# Shaping a minibinder against a thioredoxin-like domain

How does a small protein hold on to a surface that mixes greasy side chains, exposed backbone and charges of both signs? Covering nonpolar atoms pays, but every polar group taken out of water needs a new partner. That is the problem posed by our target, a thioredoxin-like fold domain-containing protein from Ignavibacteria. All structures and binding effects here are computed predictions, and they may be mistaken.

The target: MTLTLFITDKCPACARVKKQVDDITKKSNDLNLQIENIKDYPQKNLLIVPALYIEDELYAYGDINEKRLLKRIKVKETETAIISKL

The starting 81-residue minibinder: SEFYIYLPPNEMDEETKKRKAKEAEKILTKELGLKVKIDVDGNEAYVQIDPPGDADSLSIKDKEKIARRVVKVFKENGLLN

The predicted pose of the binder on its target:
Amino acid sequence: MTLTLFITDKCPACARVKKQVDDITKKSNDLNLQIENIKDYPQKNLLIVPALYIEDELYAYGDINEKRLLKRIKVKETETAIISKL
Amino acid sequence: SEFYIYLPPNEMDEETKKRKAKEAEKILTKELGLKVKIDVDGNEAYVQIDPPGDADSLSIKDKEKIARRVVKVFKENGLLN
């Protein structure tokens, strides 16, 4: 499962969220973190940072709650497991 | 809660950007019933909804709605295309 965090250069909120998601993903072998700068994606109309995606789905803008994120990740893992058995 | 909006490079000077940001600040504060502060510096607009840095005062869905509304107001006043 891949988490993608979009950031920009001078963004204190981005730095806080990056630290949080980096710590979460380091504790799990099943999670991968991609850090992307929105300047590198002009064609996607990405304007709001920090923006955290779980796979291809927007999870949240701005600061995050780690417990809520972990709960959503578990739900997404369950959904993926169900679909793969169909 | 706080986030940033990337402002793609354009021909608008800093004084005009700051004026439009103040206009947006007033509109959003009134519409949302929340204290909204907007500061522009170059290619970034800082958006703060009181209290700053708090992940829990607003739901994820509400933050998404607010962020999208801010972008729409910026487009309507010309701060974004």
């Amino acid at each position: 499962m891949t988490l993608t965090l979009f950031i920009t250069d001078k963004c204190p909120a981005c730095a806080r969220v990056k630290k949080q998601v980096d710590d979460i993903t380091k504790k799990s072998n099943d999670l991968n973190l991609q850090i992307e700068n929105i300047k590198d994606y002009p064609q996607k109309n990405l304007l709001i940072v920090p923006a955290l995606y779980i796979e291809d789905e927007l999870y949240a803008y701005g600061d995050i709650n780690e417990k809520r994120l972990l709960k959503r990740i578990k739900v997404k893992e369950t959904e993926t497991a169900i679909i793969s058995k169909l | 809660s706080e986030f940033y909006i990337y402002l793609p490079p354009n021909e608008m000077d800093e004084e005009t950007k700051k004026r439009k940001a103040k206009e947006a600040e007033k509109i959003l504060t009134k519409e949302l019933g929340l204290k909204v502060k907007i500061d522009v510096d170059g290619n970034e607009a800082y958006v703060q909804i009181d209290p700053p840095g708090d992940a829990d005062s607003l739901s994820i869905k509400d933050k998404e709605k607010i962020a999208r509304r801010v972008v729409k107001v910026f487009k309507e006043n010309g701060l974004l295309n």

The binder's first strand pairs with the backbone of target L47 and V49, while its second helix lies against target I48 and the strand from L58 to Y61. Each step mutates the template, the best design so far, and is compared with it. Residues belong to the binder unless assigned to the target.

## I5V + K63N

What follows from I5V + K63N? The design ranks lower. In the second helix, K63 hydrogen-bonds to the backbone of target D63, whereas the shorter asparagine finds no lasting partner. Strand residue 5 only grazes the target in either form. Lost reach at 63 is a plausible cause.

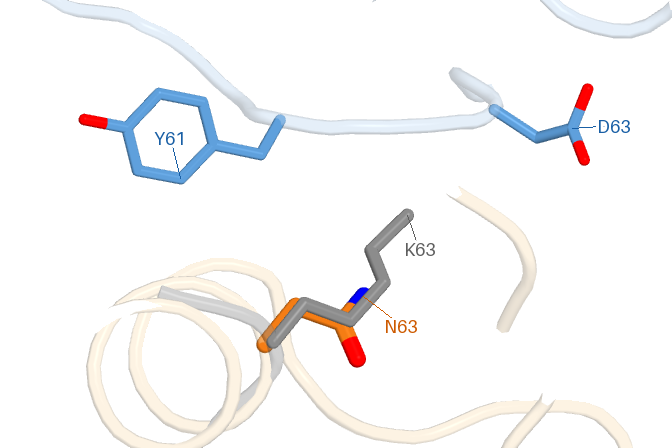
K63N beside target Y61 and D63, with the old side chain gray, the new one orange and the target blue. Here and below, any dashes link polar atoms that lie close in one sampled model; the text counts only contacts that most of the models share.

## Y4L + G53Y + I60L

How does Y4L + G53Y + I60L fare? Predicted binding is weaker. Y4, on the pairing strand, rests on target C11 and P12. Leucine keeps the backbone bond but moves to target T8 and V49, suggesting that the ring covers that patch better. Y53 gains no stable contact, and L60 packs as isoleucine did.

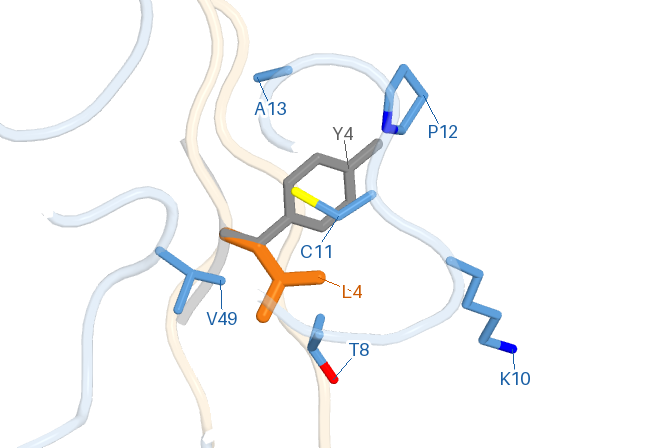
Y4L near target T8, C11, P12 and V49.

## E44K + A55M

What about E44K + A55M? The calculation strongly disfavors it and cannot place the binder reliably. In the template, strand residue E44 hydrogen-bonds to target T8, and loop residue A55 sits against target D63 and I64. Charge reversal near target lysines or crowding at 55 could be responsible.

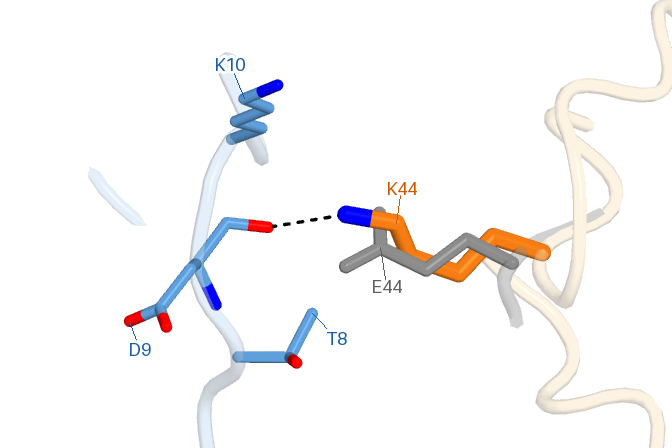
E44K near target T8, D9 and K10.

## E2M + A55T

What does E2M + A55T do? The modelled interface deteriorates. Methionine cannot replace E2's salt bridge to target R16, although it removes a negative charge near target D63. T55 also gives up alanine's packing, so either loss may matter.

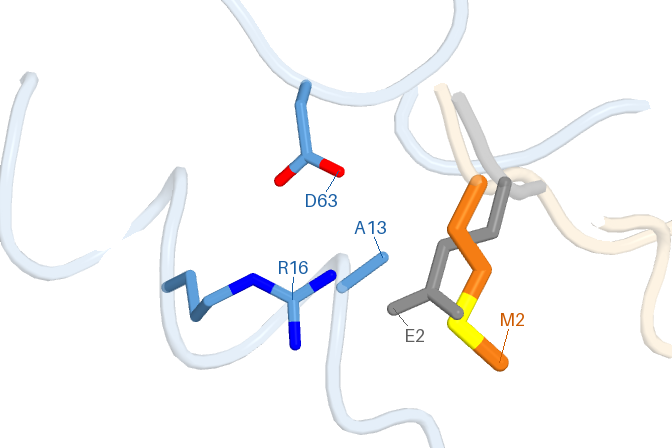
E2M near target A13, R16 and D63.

## L58V + I60Y + A67S

Where does L58V + I60Y + A67S rank? Far lower, with no dependable binding geometry. L58 hardly meets the target, but on the helix I60 lies against target Y59 and A60, and A67 against target I48 and Y61. A bulky ring and a polar hydroxyl may together upset this largely nonpolar face.

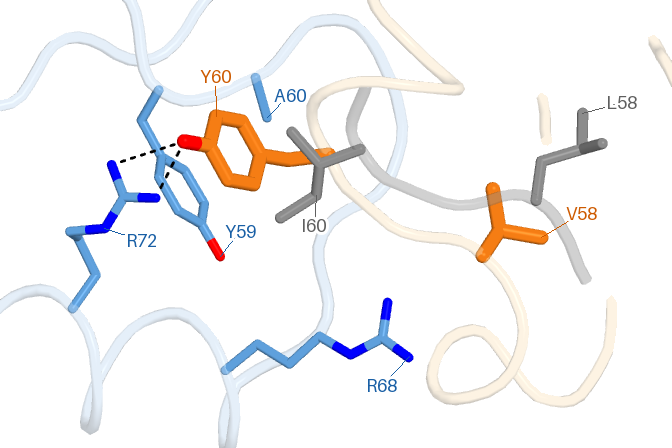
I60Y and L58V near target Y59, A60, R68 and R72.

## Y4Q + Y6I + A67E + L80Y

And Y4Q + Y6I + A67E + L80Y? This design is predicted to bind more weakly, in a shifted pose. Q4 and Y80 gain hydrogen bonds to the backbone of target K10 and L46, respectively. However, position 4 leaves target P12, position 6 leaves target K39, and charged E67 leaves target I48. The new bonds apparently do not repay the lost packing.

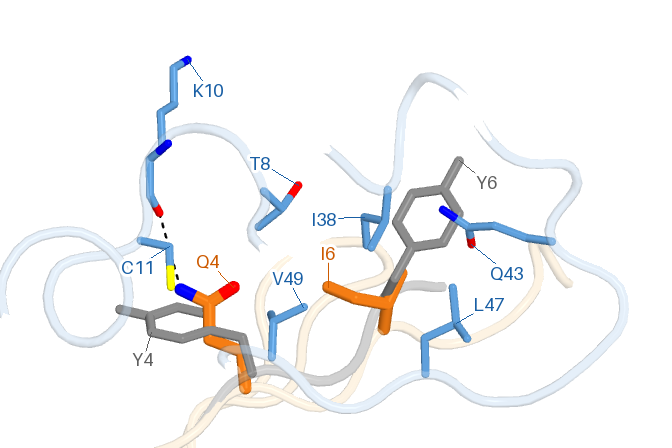
Y4Q and Y6I near target K10, C11, I38, L47 and V49.

## E44L + D56I + A67V

What comes of E44L + D56I + A67V? It ranks lower. L44 still touches target T8 but cannot hydrogen-bond to it. Loop residue 56 loses its hydrogen bond to target N65 and its salt bridge to target R68. V67 keeps alanine's partners, so the missing polar interactions are the likelier cost.

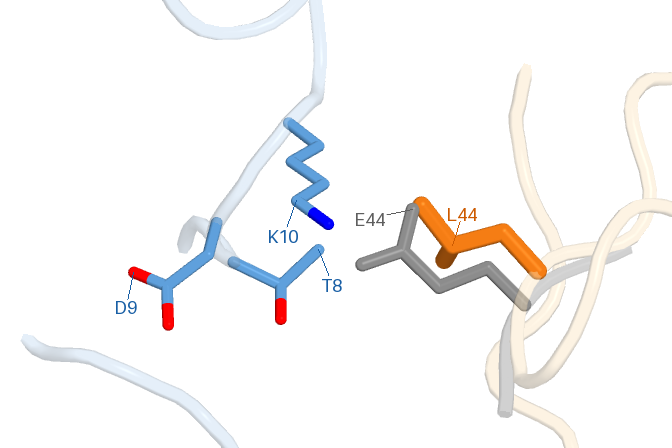
E44L near target T8, D9 and K10.

## Y6Q + A55L

How is Y6Q + A55L judged? Predicted binding is much weaker, and no convincing complex emerges. Y6 spans target I38, K39 and L47, a surface that glutamine would probably cover poorly. Leucine also adds bulk at 55, and the effects cannot be separated.

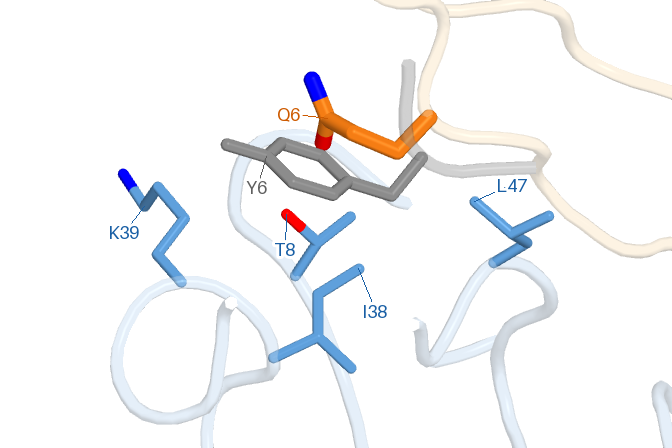
Y6Q near target T8, I38, K39 and L47.

## P8V + A55L + A67R

What happens with P8V + A55L + A67R? It ranks far lower, and its placement is uncertain. The mutations replace a proline resting on target L47, enlarge 55 again, and put a long, charged side chain where alanine met target I48. Any of these could disturb the fit.

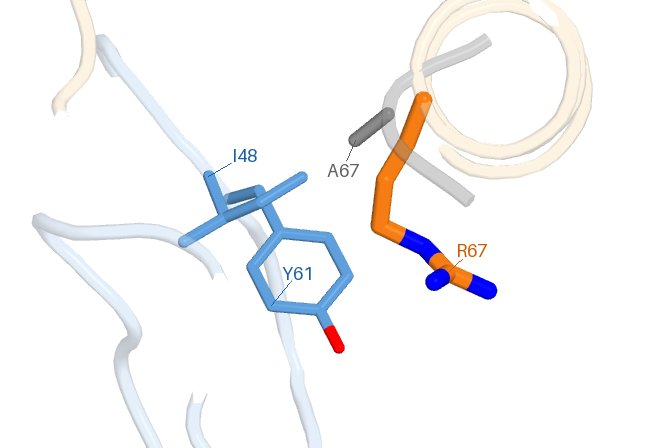
A67R near target I48 and Y61.

## E64K + A67L

What does the helix make of E64K + A67L? The ranking is essentially unchanged. K64 largely withdraws from target L58 and Y61, where glutamate packed. L67 stays on target I48 and Y61 and adds a backbone hydrogen bond to the latter. Gains and losses may cancel, but 67 can evidently hold more than a methyl group.

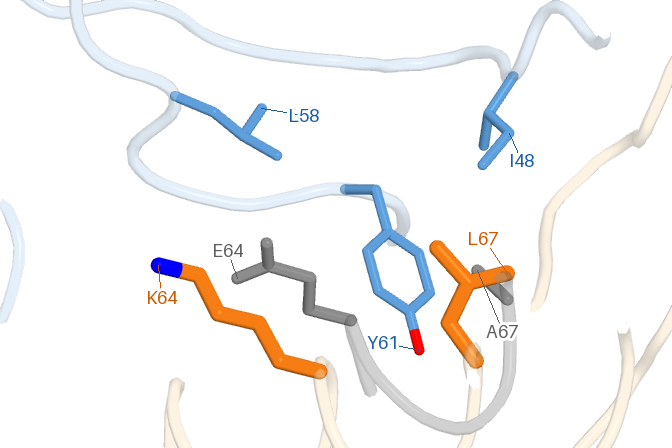
A67L and E64K near target I48, L58 and Y61.

## A55I + I60Y + A67M

How about A55I + I60Y + A67M? The calculation disfavors it. All three positions keep their partners, and Y60 adds packing and a hydrogen bond at target L58. Yet across the interface, Y6 loses target I38 and K39, and P8 loses target L47. Extra bulk may lever the strand away.

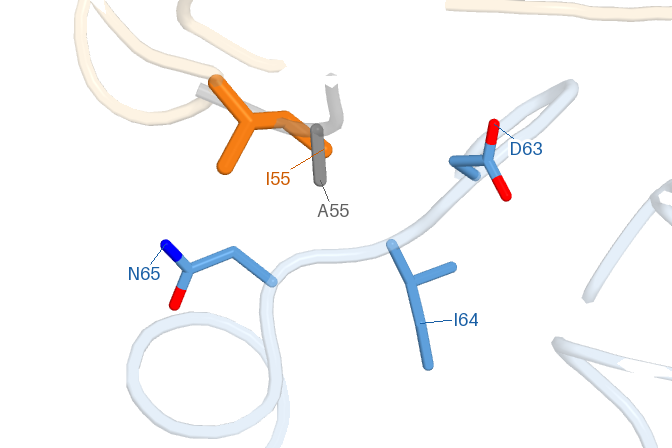
A55I near target D63, I64 and N65.

## E2D + Y4W + E44M + L58N

Where does E2D + Y4W + E44M + L58N lead? To weaker predicted binding. W4 preserves tyrosine's packing and adds target V49. But the shorter D2 loses the bridge to target R16 while staying near the like charge of target D63. M44 forfeits the hydrogen bond to target T8, N58 holds nothing, and neighboring A55 loses its packing. These losses probably outweigh the larger ring.

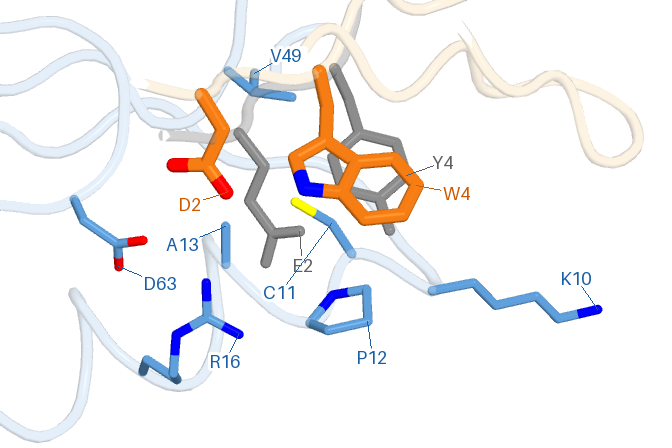
Y4W and E2D near target C11, P12, R16, V49 and D63.

## E2R + K63V + A67S

What is the verdict on E2R + K63V + A67S? It is heavily disfavored, with no trustworthy pose. Arginine would face the like charge of target R16, valine cannot make K63's side-chain hydrogen bond, and serine brings a hydroxyl toward target I48. Each is a plausible liability.

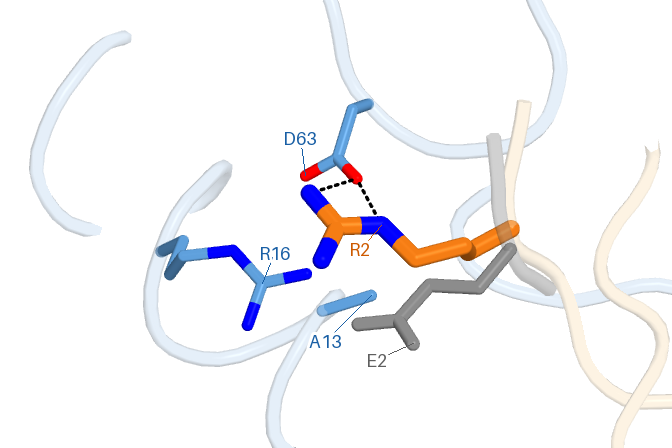
E2R near target A13, R16 and D63.

## A55P + K61P + K75N

What does A55P + K61P + K75N bring? The modelled interface improves, and this becomes the template. P55 keeps target D63 and I64 and adds N65, perhaps because its compact ring steadies the loop. P61 stays clear of the target, while helix residue N75 gains a hydrogen bond to target K44. The credit cannot be divided among them.

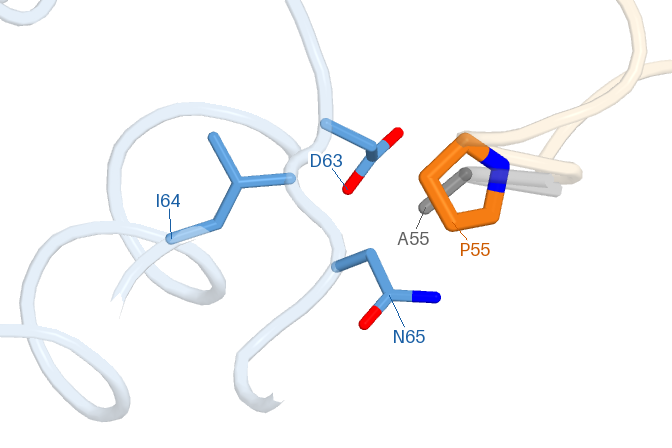
A55P near target D63, I64 and N65.

## P9I + E44D + D50V + R69K

How does P9I + E44D + D50V + R69K compare? It is predicted to bind much more tightly and becomes the template. Position 44 trades target T8 and K10 for a salt bridge to target K39, and E2 gains a backbone pairing with target D63. The shorter acid may suit this lysine-rich edge. The other mutated residues make no stable target contact, though they could act through the fold.

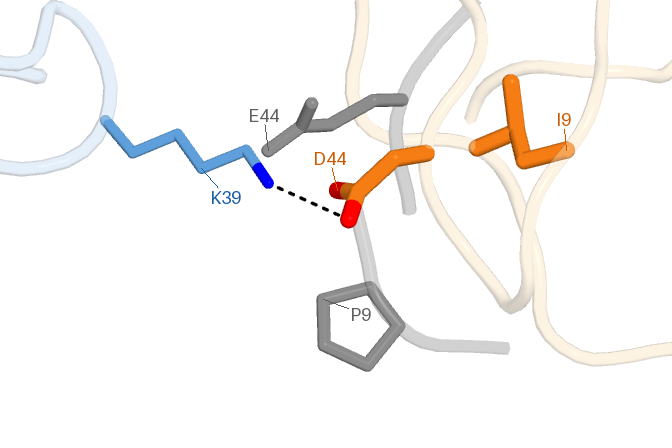
E44D and P9I with target K39, the old binder laid onto the new pose.

## Y6F + L7F + D39S + P55G

What results from Y6F + L7F + D39S + P55G? The design ranks lower. F6 keeps tyrosine's contacts, so the hydroxyl looks the least likely cause. F7 loosens leucine's hold on target L47, S39 drops a salt bridge to target K10, and flexible G55 leaves target D63 and I64.

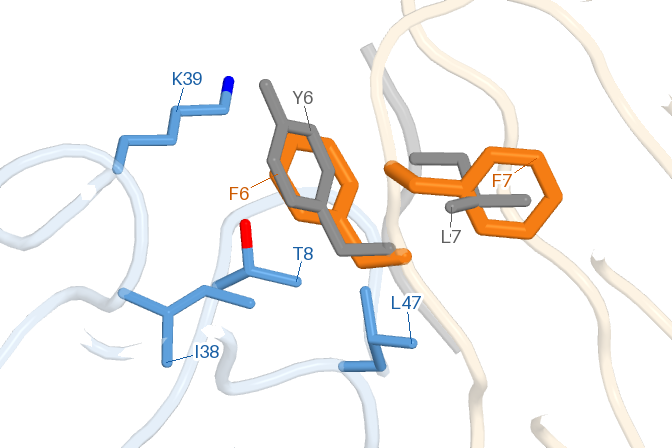
Y6F and L7F near target T8, I38, K39 and L47.

## S1G + E2Q + E11D + D39E

And S1G + E2Q + E11D + D39E? Predicted binding stays about level, and the template is kept. G1 loses a backbone bond to target D63, but Q2 keeps its own and hydrogen-bonds to target R16 in place of the salt bridge. E39 still pairs with target K10, and position 11 remains out of contact. Preserving the polar partners seems to suffice.

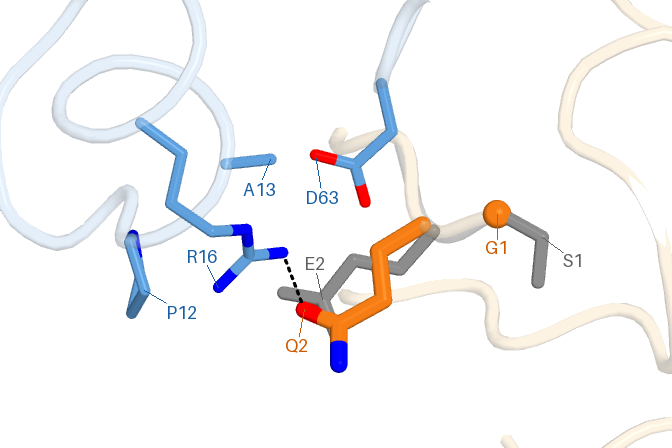
E2Q and S1G near target P12, A13, R16 and D63.

## E25Q + K37R

What is the effect of E25Q + K37R? The ranking hardly moves, so neither is carried forward. Position 25, in the first helix, and 37, in the second strand, make no lasting target contact before or after, which fits the result.

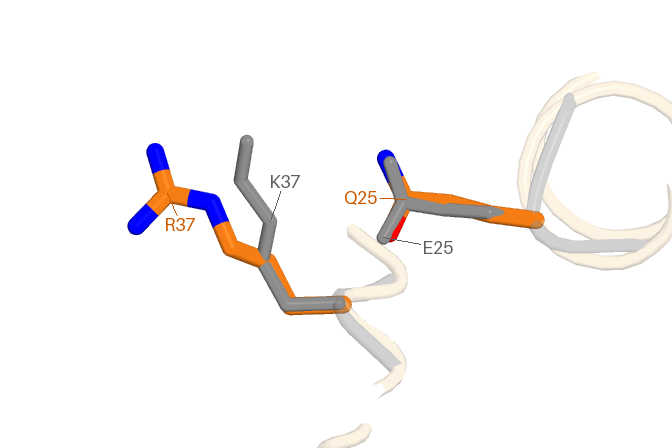
E25Q and K37R, with no target residue close enough to be drawn.

## I5V + S57A

What does I5V + S57A give? Predicted binding is stronger, and both mutations are kept. V5 touches target L47 less than isoleucine did, and 57 stays out of contact, so their own contacts do not explain the gain. Elsewhere, Y6 packs against target L47, and E64 and R68 against target L46, suggesting a subtle resettling. I5V ranked lower alongside K63N, so its company or background matters.

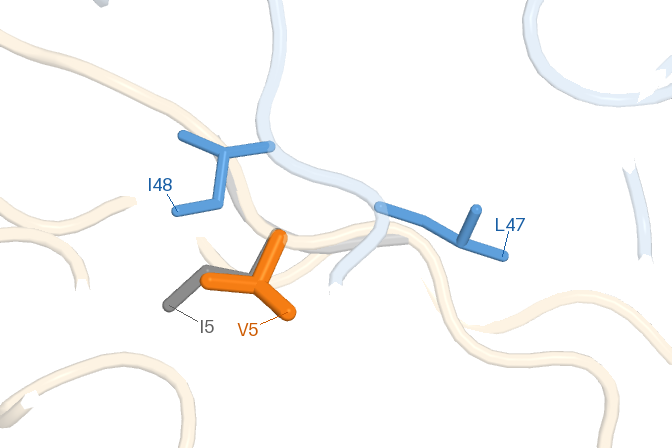
I5V near target L47 and I48.

## What the target asks of a binder

Which design ranks highest? It carries I5V + P9I + E44D + D50V + A55P + S57A + K61P + R69K + K75N, ranks far above the start, and has a confidently predicted interface.

Its sequence: SEFYVYLPINEMDEETKKRKAKEAEKILTKELGLKVKIDVDGNDAYVQIVPPGDPDALSIPDKEKIARKVVKVFNENGLLN

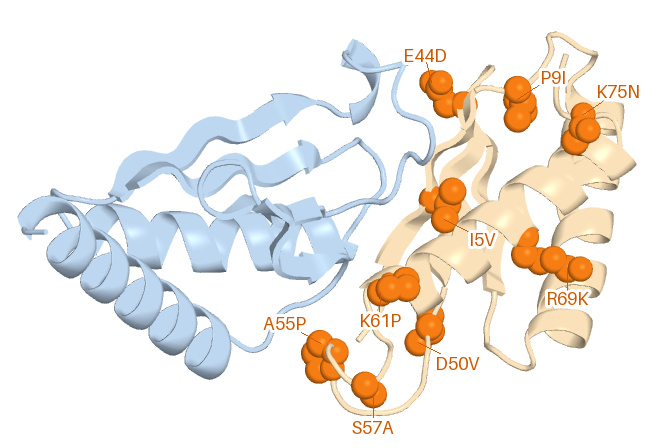
The final complex, with the target pale blue, the binder pale orange and side chains that differ from the start as orange spheres.

What do the predictions favor? At the center is a strand paired with target L47 and V49, with aromatic rings at 4, over target C11 to A13, and at 6, over target I38, K39 and L47. F3 and a nonpolar residue at 67 cover target I48, while I60, K63 and E64 gather around target Y61. Position 55 does best in designs with a compact proline against target D63 and I64.

Around the rim, the predictions favor acids facing the target's positive charges: 39 and 41 for target K10, 44 for target K39, and 54 and 56 for target R68. Y46 also packs along the target's T8 to K10 loop, and position 2 suits a glutamate or glutamine long enough to reach target R16.

They disfavor designs with positive charge at 2 or 44, nonpolar replacements for the rim acids, nonaromatic residues at 4 or 6, bulk at 55, or polar side chains at 67. Since every step combined mutations, each of these preferences is an inference from the pattern.